The target is the YgiT-type zinc finger domain-containing protein from Ignavibacteria bacterium RIFOXYC2_FULL_35_21.

Target sequence: MEQCTNCGSSEFTEGKVNKVFNIDGEVIVVDNVPAKICKKCGDESFSRDTLAHIQSIIYGKPKKYIKAKAFENA

Starting antibody Fv, numbered sequentially along each chain: VH: QVQLVQSGAEVKKPGSSVKVSCKASGYTFTVSNINWVRQAPGQGLEWMGRVDVLAGVTDYAEKFKKRVTITADKSTSTAYMELSSLRSEDTAVYYCARLARYYYSFAYWGQGTLVTVSS VL: EIVLTQSPDFQSVTPKEKVTITCSANSAVDEMYWYQQKPDQSPKLWVHGTSELESGVPSRFSGSGSGTDFTLTINSLEAEDAATYYCHHGTLYTSTFGGGTKVEIK

This is the structural model for those sequences.
């Protein structure tokens, strides 16, 4: 039986999460990432195939941009 | 700034193995795509393989597939290239390089590690 | 497997003259990268996306091409341009280099 590595719970749900990376001075958001989420503590886990897909998105020309506000922006 | 710093020069005998390290700094190592390229004296650049640190996936050039192992240690932000069954023609400078983000070019290079294979 | 063939292997060129380096792929590729390497140094990315000069690269350099045939040109050779130039094609998963072209000042 699989247990959460953070809290030991065996109760999980499947969901989608956004991951944020800081790379070379840029913030990259990878949205709608499939994750297995611990129902007790909220810890997120990802399959190897999902992690490889994240890499293919991080590298390469972005297809979408999102607007963000800077802390010091007027 | 992104930096890739490699281990020092090595002298090896034929039939042995060498493991070259490449320590990364200045960016989030877990999203690294680290490539290894070698250059024999007076010769061109030759791609050996790569590792995707996040997923632990590797790809190797067919020429090296049987003898090369590329790994990464997230805790030390270090990639490794190990080449086994060394021959004299493996004498070369070995480089690590990281992909640029928007293109599949190598924007960041280590300083190179000379490996000399002699009897 | 993509194979890149660079030509010529070597050029000795009078200062201020034009240098042309070609790179031919055995099948169509979407873009080409170029590197400059001086003795005892790591290669430096010089041109990406076929024609996009890296920051600090003098405007006398230009890259062009499509399909299987790509070119790096130096319109007027300067002494500091003496180096070996490599073409490169890659994907997220694999990479290949041309054999290199050594450019010297005559």
């Amino acid at each position: 039986m699989e247990q959460c590595t953070n809290c030991g719970s065996s109760e999980f749900t499947e969901g989608k999460v956004n991951k944020v990376f800081n790379i070379d001075g840029e913030v990259i958001v990878v949205d709608n990432v499939p994750a297995k989420i611990c129902k007790k503590c909220g810890d997120e886990s990802f399959s190897r195939d999902t992690l490889a897909h994240i890499q293919s998105i991080i590298y390469g020309k972005p297809k979408k941009y999102i607007k963000a506000k800077a802390f010091e922006n007027a | 700034q992104v930096q890739l710093v490699q281990s020092g020069a090595e002298v090896k005998k034929p039939g042995s193995s060498v493991k070259v390290s490449c320590k990364a700094s200045g960016y989030t190592f877990t999203v690294s795509n680290i490539n290894w390229v070698r250059q024999a004296p007076g010769q061109g650049l030759e791609w050996m393989g790569r590792v995707d640190v996040l997923a632990g996936v590797t790809d190797y050039a067919e020429k090296f597939k049987k003898r090369v192992t590329i790994t990464a240690d997230k805790s030390t932000s270090t990639a490794y290239m190990e080449l086994s069954s060394l021959r004299s023609e493996d004498t070369a400078v070995y480089y690590c390089a990281r992909l640029a983000r928007y293109y599949y070019s190598f924007a960041y290079w280590g300083q190179g590690t000379l490996v000399t294979v002699s009897s | 497997e993509i194979v890149l063939t660079q030509s010529p292997d070597f050029q000795s060129v009078t200062p201020k003259e034009k240098v042309t380096i070609t790179c031919s792929a055995n099948s169509a590729v979407d873009e080409m990268y170029w590197y400059q390497q001086k003795p005892d140094q790591s290669p430096k990315l010089w041109v990406h996306g076929t024609s996009e000069l890296e920051s600090g690269v003098p405007s006398r350099f230009s890259g062009s091409g499509s399909g299987t045939d790509f070119t790096l040109t130096i319109n007027s050779l300067e002494a500091e341009d003496a180096a070996t130039y490599y073409c490169h094609h890659g994907t997220l998963y694999t990479s290949t280099f041309g054999g290199g072209t050594k450019v010297e000042i005559k």

All structures and effects described here come from computation, not from experiment.

## Variant 1

Q: With heavy-chain V31->I and N33->I, is the antibody predicted to bind less or more avidly than the starting design?

A: More avidly. The starting design has no reliable placement on the target, but this variant does. Heavy-chain I31, in CDR-H1, rests against target F21, I23 and I58, and its backbone hydrogen-bonds to target Q55 and Y59. Heavy-chain I33 lies against the same Y59. Isoleucine plausibly suits this hydrophobic surface, though neither mutation can be credited alone. This becomes the template, the design on which further mutations are made.

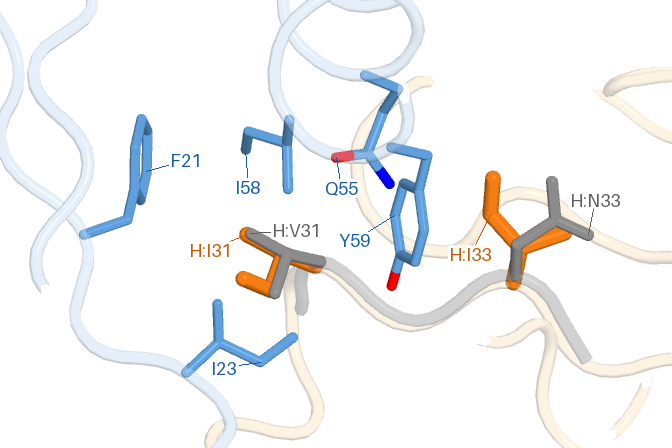
Heavy-chain V31->I and N33->I with target F21, I23, Q55, I58 and Y59; old side chains are gray, new ones orange and target residues blue. Dashes in these pictures mark polar contacts in a single prediction; the discussion ignores those that don't recur across predictions.

## Variant 2

Q: Is predicted binding worse or better with heavy-chain S32->R?

A: Worse. In the template, S32 only grazes target Q55 and Y59, yet with arginine the complex cannot be placed reliably. A long, charged side chain may fit poorly between the two isoleucines. S32 stays.

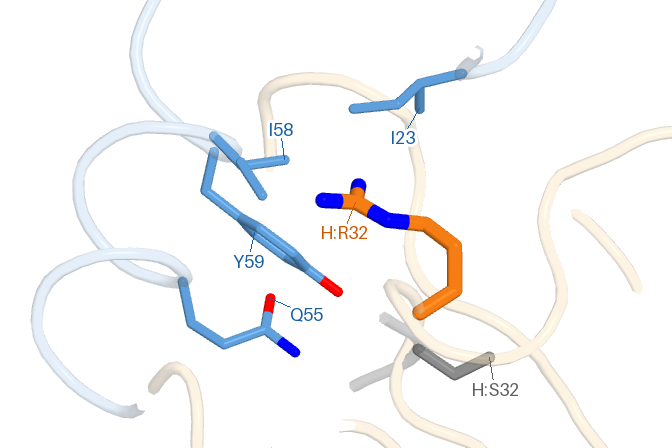
Heavy-chain S32->R with target I23, Q55, I58 and Y59.

## Variant 3

Q: Do heavy-chain I31->V, R101->Y and Y103->F weaken the modelled interaction?

A: Yes, they weaken it, and no dependable binding mode remains. Valine shortens the side chain that meets target F21, I23 and I58. In CDR-H3, heavy-chain R101 forms a salt bridge with target E26 that tyrosine cannot reproduce, while heavy-chain Y103 lies against target K61. The effects cannot be separated, and the template stands.

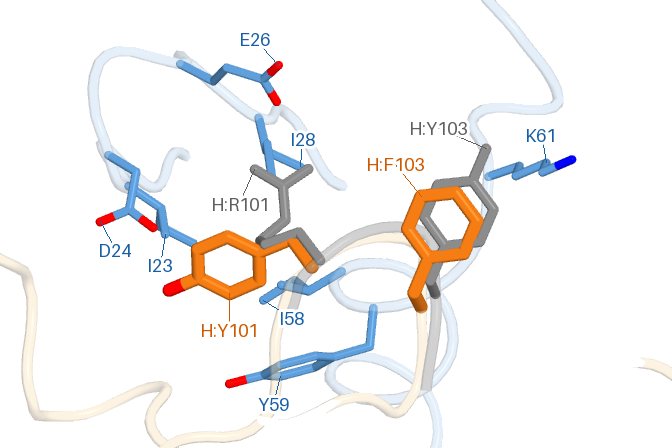
Heavy-chain R101->Y and Y103->F with target I23, D24, E26, I28, I58, Y59 and K61.

## Variant 4

Q: Is heavy-chain A107->S expected to improve binding, or is it a liability?

A: It improves predicted binding. Neither residue at this CDR-H3 position consistently touches the target, so the effect is presumably indirect. Heavy-chain I33 gains a backbone hydrogen bond to target Y59, heavy-chain R101 bonds to the backbone of target I23, and heavy-chain Y102 reaches target G60. Meanwhile, heavy-chain I31 and R101 lose touch with target I58 and I28, respectively. S107 joins the template.

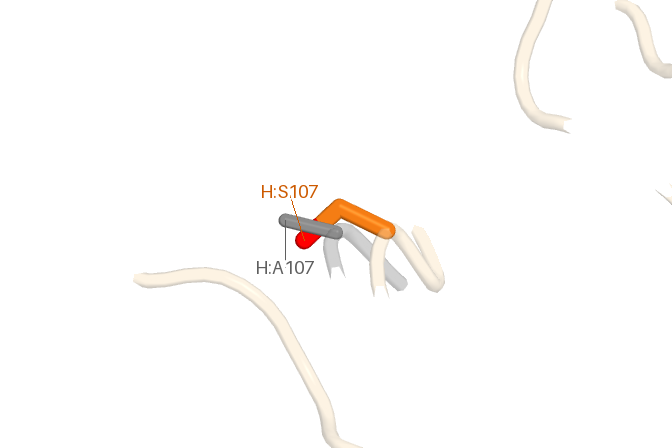
Heavy-chain A107->S, with no target residue near enough to draw.

## Variant 5

Q: Is the variant with heavy-chain L99->W and R101->Q predicted to bind less or more avidly than the template?

A: Much less avidly, with no credible docking. Heavy-chain L99 sits against target Y59, where tryptophan may be too bulky. Heavy-chain R101 touches target I23, I58 and Y59 and pairs with target E26; glutamine is shorter and uncharged but still polar. Either mutation could be responsible, and neither is kept.

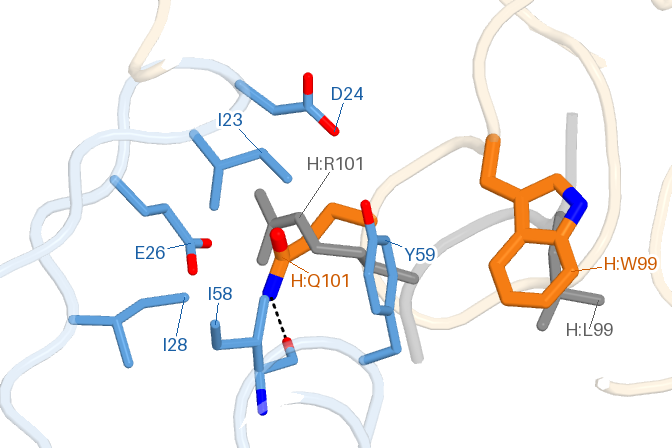
Heavy-chain R101->Q and L99->W with target I23, D24, E26, I28, I58 and Y59.

## Variant 6

Q: Is computed binding worse or better with heavy-chain S32->T, L99->N and Y102->N?

A: Far worse, and the placement becomes uncertain. In the template, heavy-chain Y102 hydrogen-bonds to target E26, lies along the target's G60, K61 and P62 loop, and bonds backbone to backbone with target Y59. Asparagine probably cannot cover that surface. Heavy-chain N99 also replaces a hydrophobic partner of target Y59 with a polar one, while T32 adds a methyl group nearby. All are dropped.

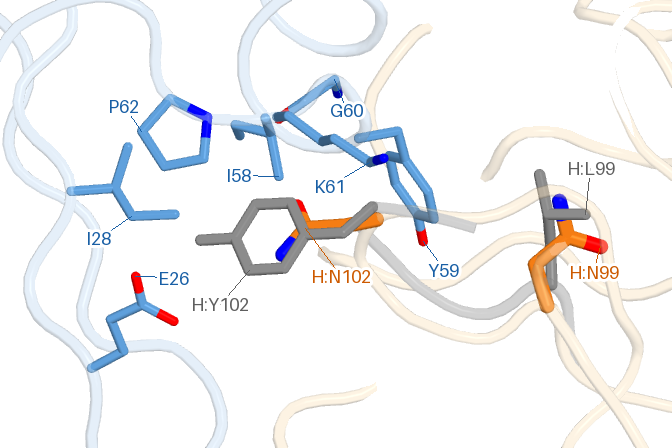
Heavy-chain Y102->N and L99->N, overlaid on the template's pose, with target E26, I28, I58, Y59, G60, K61 and P62.

## Variant 7

Q: Do heavy-chain R98->Y and Y104->F, with light-chain L92->E, weaken the predicted interaction?

A: Yes, greatly, leaving no trustworthy arrangement of the complex. Heavy-chain Y98 cannot form arginine's salt bridge to target D24, and F104 removes a hydroxyl from a ring that meets target Y59. In CDR-L3, light-chain E92 puts a charge where leucine rests against target S56 and Y59. This variant cannot apportion the loss, and the template is unchanged.

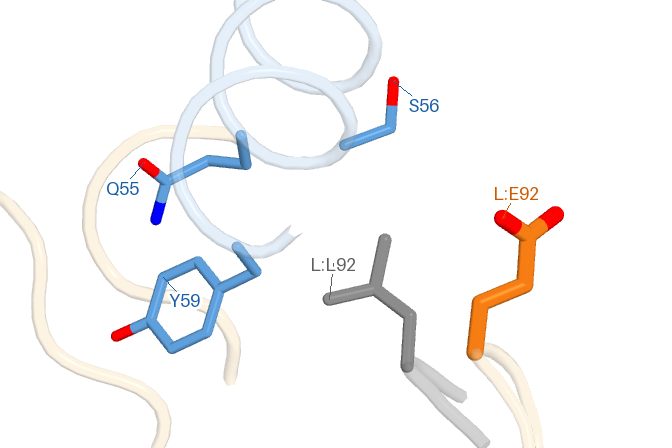
Light-chain L92->E, overlaid on the template's pose, with target Q55, S56 and Y59.

## Variant 8

Q: Are heavy-chain I33->Q, A100->S and Y102->N expected to improve binding, or are they a liability?

A: They are a large predicted liability, and the docking is no longer reliable. All three template residues meet target Y59, although heavy-chain A100 only brushes it. Making heavy-chain 33 and 100 polar while removing the ring at 102 plausibly undermines the packing around that tyrosine and the loop after it. None is carried forward.

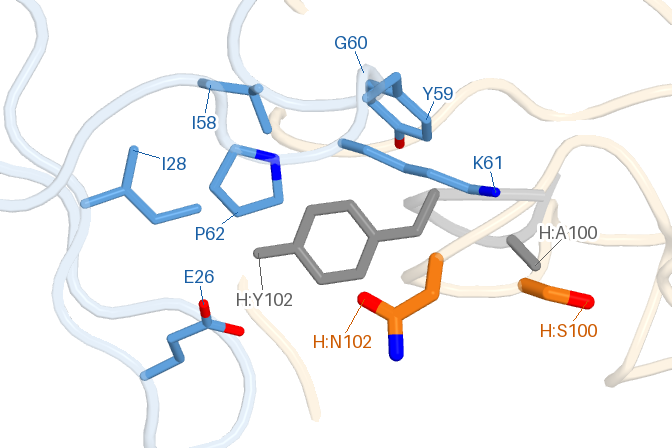
Heavy-chain Y102->N and A100->S, overlaid on the template's pose, with target E26, I28, I58, Y59, G60, K61 and P62.

## Variant 9

Q: With heavy-chain L54->V and A55->V and light-chain E31->Y, is the antibody modelled as binding less or more avidly?

A: Less avidly, and its position shifts. In CDR-H2, heavy-chain 54 moves from target L51 and Q55 to F21 and I23, while heavy-chain 55 trades target A52 for Q55. Heavy-chain I31 loses target F21, I23 and its bond to Q55. Light-chain Y31 has no steady partner, whereas E31 pairs with target K61. New contacts, including a hydrogen bond from heavy-chain D52 to target Y59, apparently do not compensate. The template stays.

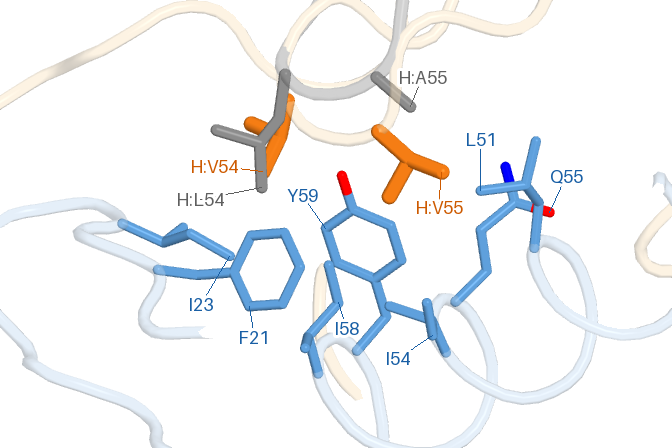
Heavy-chain A55->V and L54->V, with the template overlaid on the new pose, beside target F21, I23, L51, I54, Q55, I58 and Y59.

## Variant 10

Q: Is predicted binding worse or better with heavy-chain R101->I?

A: Neither; it is about the same. Isoleucine gives up the salt bridge to target E26, the bond to the I23 backbone and the contact with I58, but lies against target I23, E26 and Y59. Heavy-chain I33 and Y102 also lose some contacts. The charge therefore seems dispensable when a suitable hydrophobic side chain fills the site. The template keeps R101.

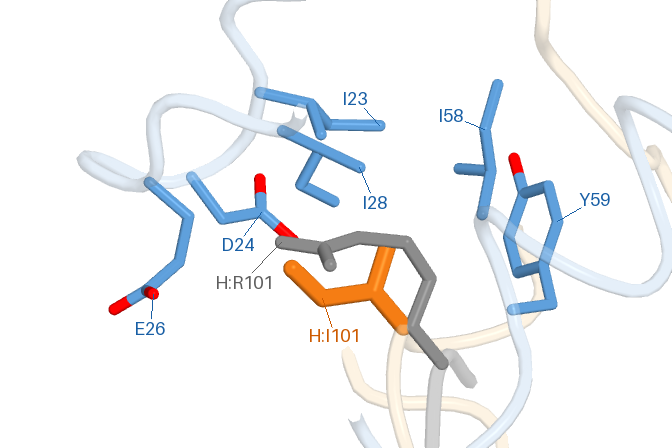
Heavy-chain R101->I with target I23, D24, E26, I28, I58 and Y59.

## Variant 11

Q: Does light-chain L92->N weaken the computed interaction?

A: Yes, severely. This mutation alone leaves the antibody without a dependable placement. Asparagine is close to leucine in size but polar, suggesting that hydrophobic contact with target S56 and Y59 matters. That also fits the glutamate in variant 7. L92 stays.

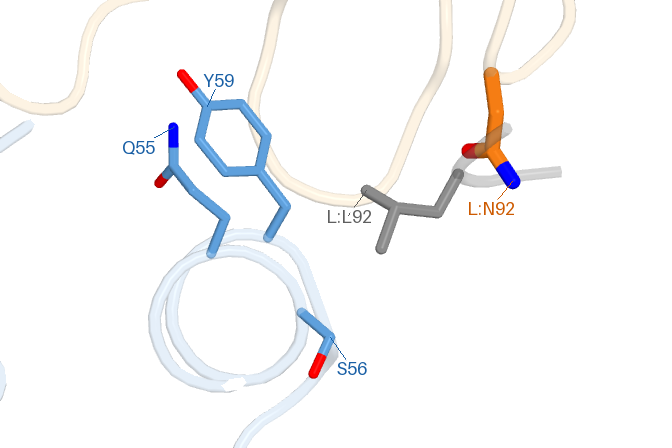
Light-chain L92->N with target Q55, S56 and Y59.

## Variant 12

Q: Are heavy-chain I33->N and Y102->F, with light-chain Y93->I, predicted to help binding, or are they a liability?

A: They are a major liability, with no convincing complex modelled. Heavy-chain N33 returns a polar residue to the site beside target Y59, and F102 lacks the hydroxyl for bonding to target E26. Light-chain Y93 has no lasting target contact, though it could support its loop. No single cause is isolated, and all are discarded.

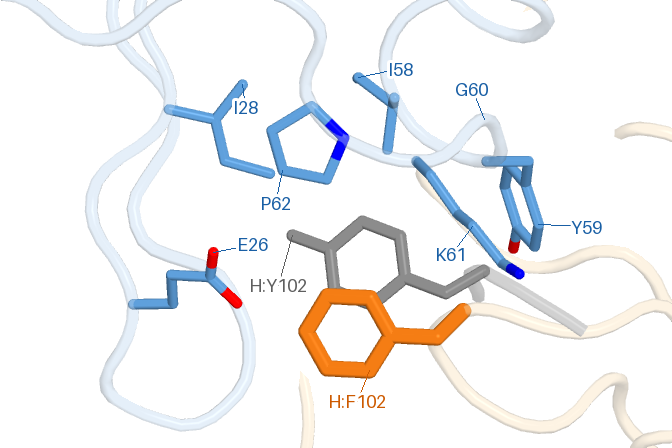
Heavy-chain Y102->F, overlaid on the template's pose, with target E26, I28, I58, Y59, G60, K61 and P62.

## Variant 13

Q: Is the heavy-chain R98->Y variant expected to bind less or more avidly than the template?

A: Much less avidly, and its docking is unresolved. Arginine's salt bridge with target D24 appears important, although tyrosine might also disturb the base of CDR-H3. This mutation could by itself account for variant 7, which therefore says little about heavy-chain Y104->F. R98 stays.

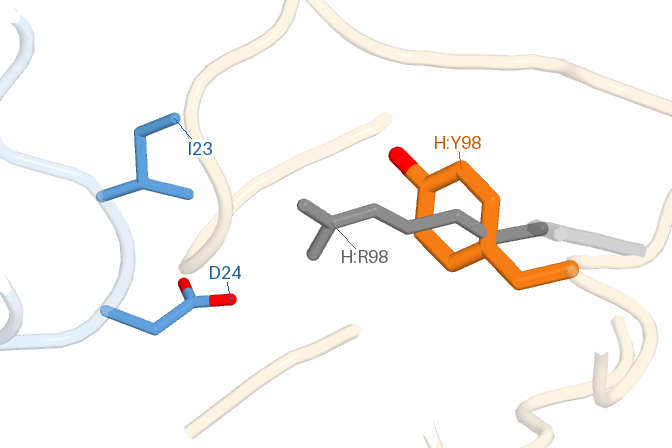
Heavy-chain R98->Y, overlaid on the template's pose, with target I23 and D24.

## Variant 14

Q: Is modelled binding worse or better with heavy-chain I31->P, L54->V and L99->G?

A: Far worse, with no settled binding mode. Proline may distort the backbone that bonds to target Q55 and Y59, while offering less to F21 and I23. Valine shortens the side chain meeting target L51 and Q55, and glycine removes one meeting target Y59. Any of these could contribute, and none is kept.

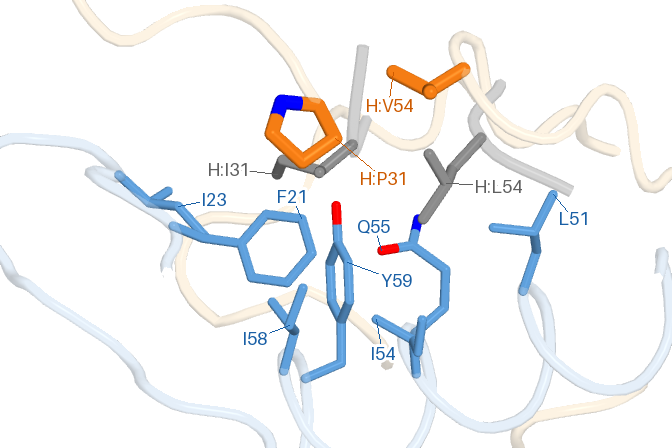
Heavy-chain I31->P and L54->V, overlaid on the template's pose, with target F21, I23, L51, I54, Q55, I58 and Y59.

## Variant 15

Q: Do heavy-chain T28->N, T30->S and G56->R weaken the predicted interaction?

A: No, it tightens. None of the old residues steadily touches the target. Heavy-chain N28 now hydrogen-bonds to the backbone of target N22 and meets I23, while heavy-chain I31 regains target I58. Heavy-chain S30 has no steady partner, and R56 sits near target R48, where like charges should repel. The added contacts may outweigh that cost, but no mutation is tested alone. All three enter the template.

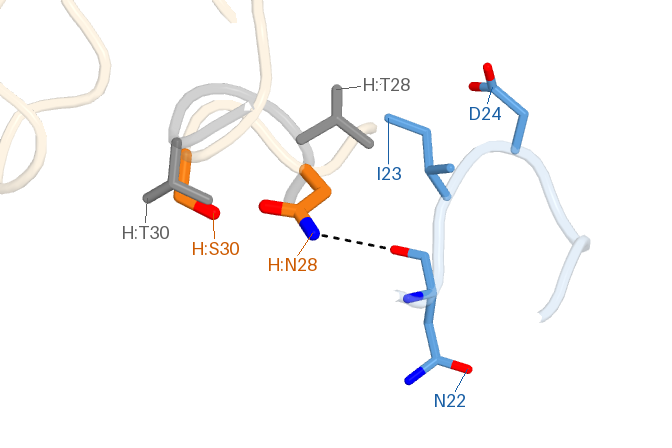
Heavy-chain T28->N and T30->S with target N22, I23 and D24.

## Variant 16

Q: Are heavy-chain I31->K, Y102->R and Y104->W expected to improve binding, or are they a liability?

A: They are a severe predicted liability, and the complex cannot be positioned with confidence. Heavy-chain K31 brings charge to the hydrophobic patch of target F21, I23 and I58. Heavy-chain R102 replaces a ring with a positive charge near target K61, and W104 may crowd target Y59. These possible causes cannot be separated, and the template holds.

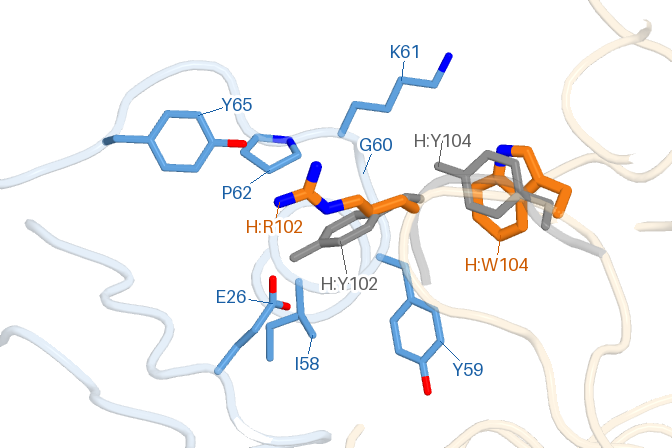
Heavy-chain Y102->R and Y104->W, overlaid on the template's pose, with target E26, I58, Y59, G60, K61, P62 and Y65.

## Variant 17

Q: With heavy-chain V57->I and R101->I and light-chain E54->M, is predicted binding less or more avid?

A: More avid. Heavy-chain 57 meets target R48 both before and after. Heavy-chain I101 again lies against target I23, E26 and Y59, giving up arginine's salt bridges, here to both D24 and E26. Light-chain 54 has no steady target contact either way. Since R101->I alone is neutral in an earlier template, the other mutations or the combination may be responsible; the contacts do not explain the gain. This becomes the template.

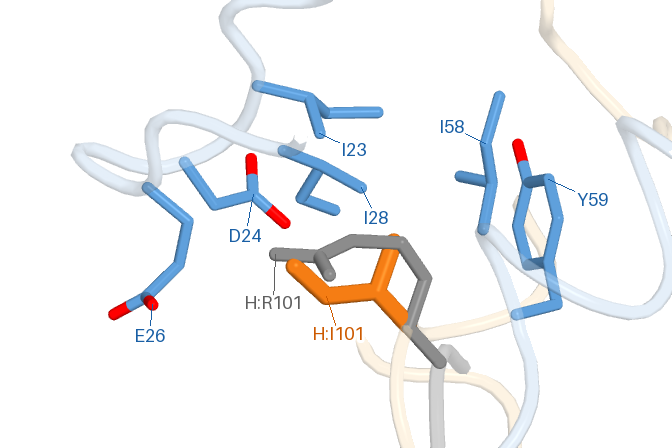
Heavy-chain R101->I with target I23, D24, E26, I28, I58 and Y59.

## Variant 18

Q: Is computed binding worse or better with heavy-chain L54->N and R56->W?

A: Worse. Heavy-chain N54 gains a hydrogen bond to target Q55 but loses leucine's contact with target L51. Heavy-chain W56 removes the like-charge pairing with target R48, but only skims that residue and loses the backbone hydrogen bond to it. The losses apparently outweigh the gains, so neither mutation is kept.

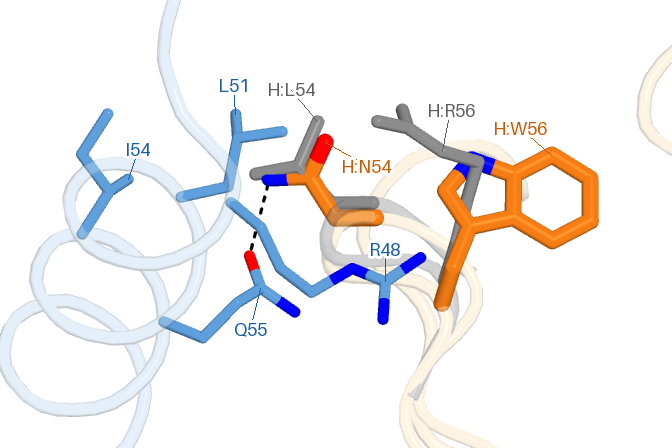
Heavy-chain L54->N and R56->W with target R48, L51, I54 and Q55.

## The resulting design

Variant 17 is the best overall. It is predicted to bind far better than the starting design, with moderate confidence in the interface. It carries heavy-chain T28->N, T30->S, V31->I, N33->I, G56->R, V57->I, R101->I and A107->S, plus light-chain E54->M.

Final sequence: VH: QVQLVQSGAEVKKPGSSVKVSCKASGYNFSISIINWVRQAPGQGLEWMGRVDVLARITDYAEKFKKRVTITADKSTSTAYMELSSLRSEDTAVYYCARLAIYYYSFSYWGQGTLVTVSS VL: EIVLTQSPDFQSVTPKEKVTITCSANSAVDEMYWYQQKPDQSPKLWVHGTSELMSGVPSRFSGSGSGTDFTLTINSLEAEDAATYYCHHGTLYTSTFGGGTKVEIK

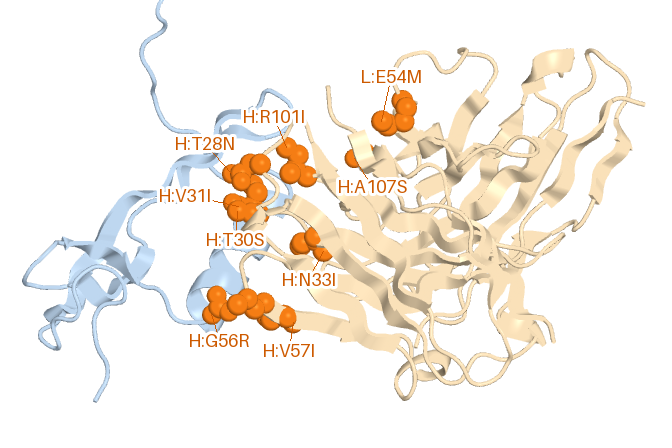
The final complex, with the target pale blue, the antibody pale orange and side chains that differ from the start as orange spheres.

## What the target wants

The predictions favor a largely hydrophobic enclosure around target Y59, formed by heavy-chain I33, L99, I101 and Y104 and light-chain L92. Beside it, heavy-chain I31 covers target F21, I23 and I58, while heavy-chain L54 and A55 meet the target helix at L51.

Polar contacts border this core. The favored designs retain heavy-chain R98 opposite target D24, light-chain E31 opposite target K61, and heavy-chain Y102, which bonds to target E26 and lies against P62. Of these, only R98 is tested alone. Heavy-chain 101 accepts either arginine or isoleucine, so not every salt bridge is needed.

The predictions argue most directly against arginine at heavy-chain 32, tyrosine at heavy-chain 98 and asparagine at light-chain 92. Less certainly, because the mutations come in groups, they disfavor polar replacements at heavy-chain 33 and 99, smaller or charged residues at heavy-chain 31, and giving up heavy-chain L54 or Y102.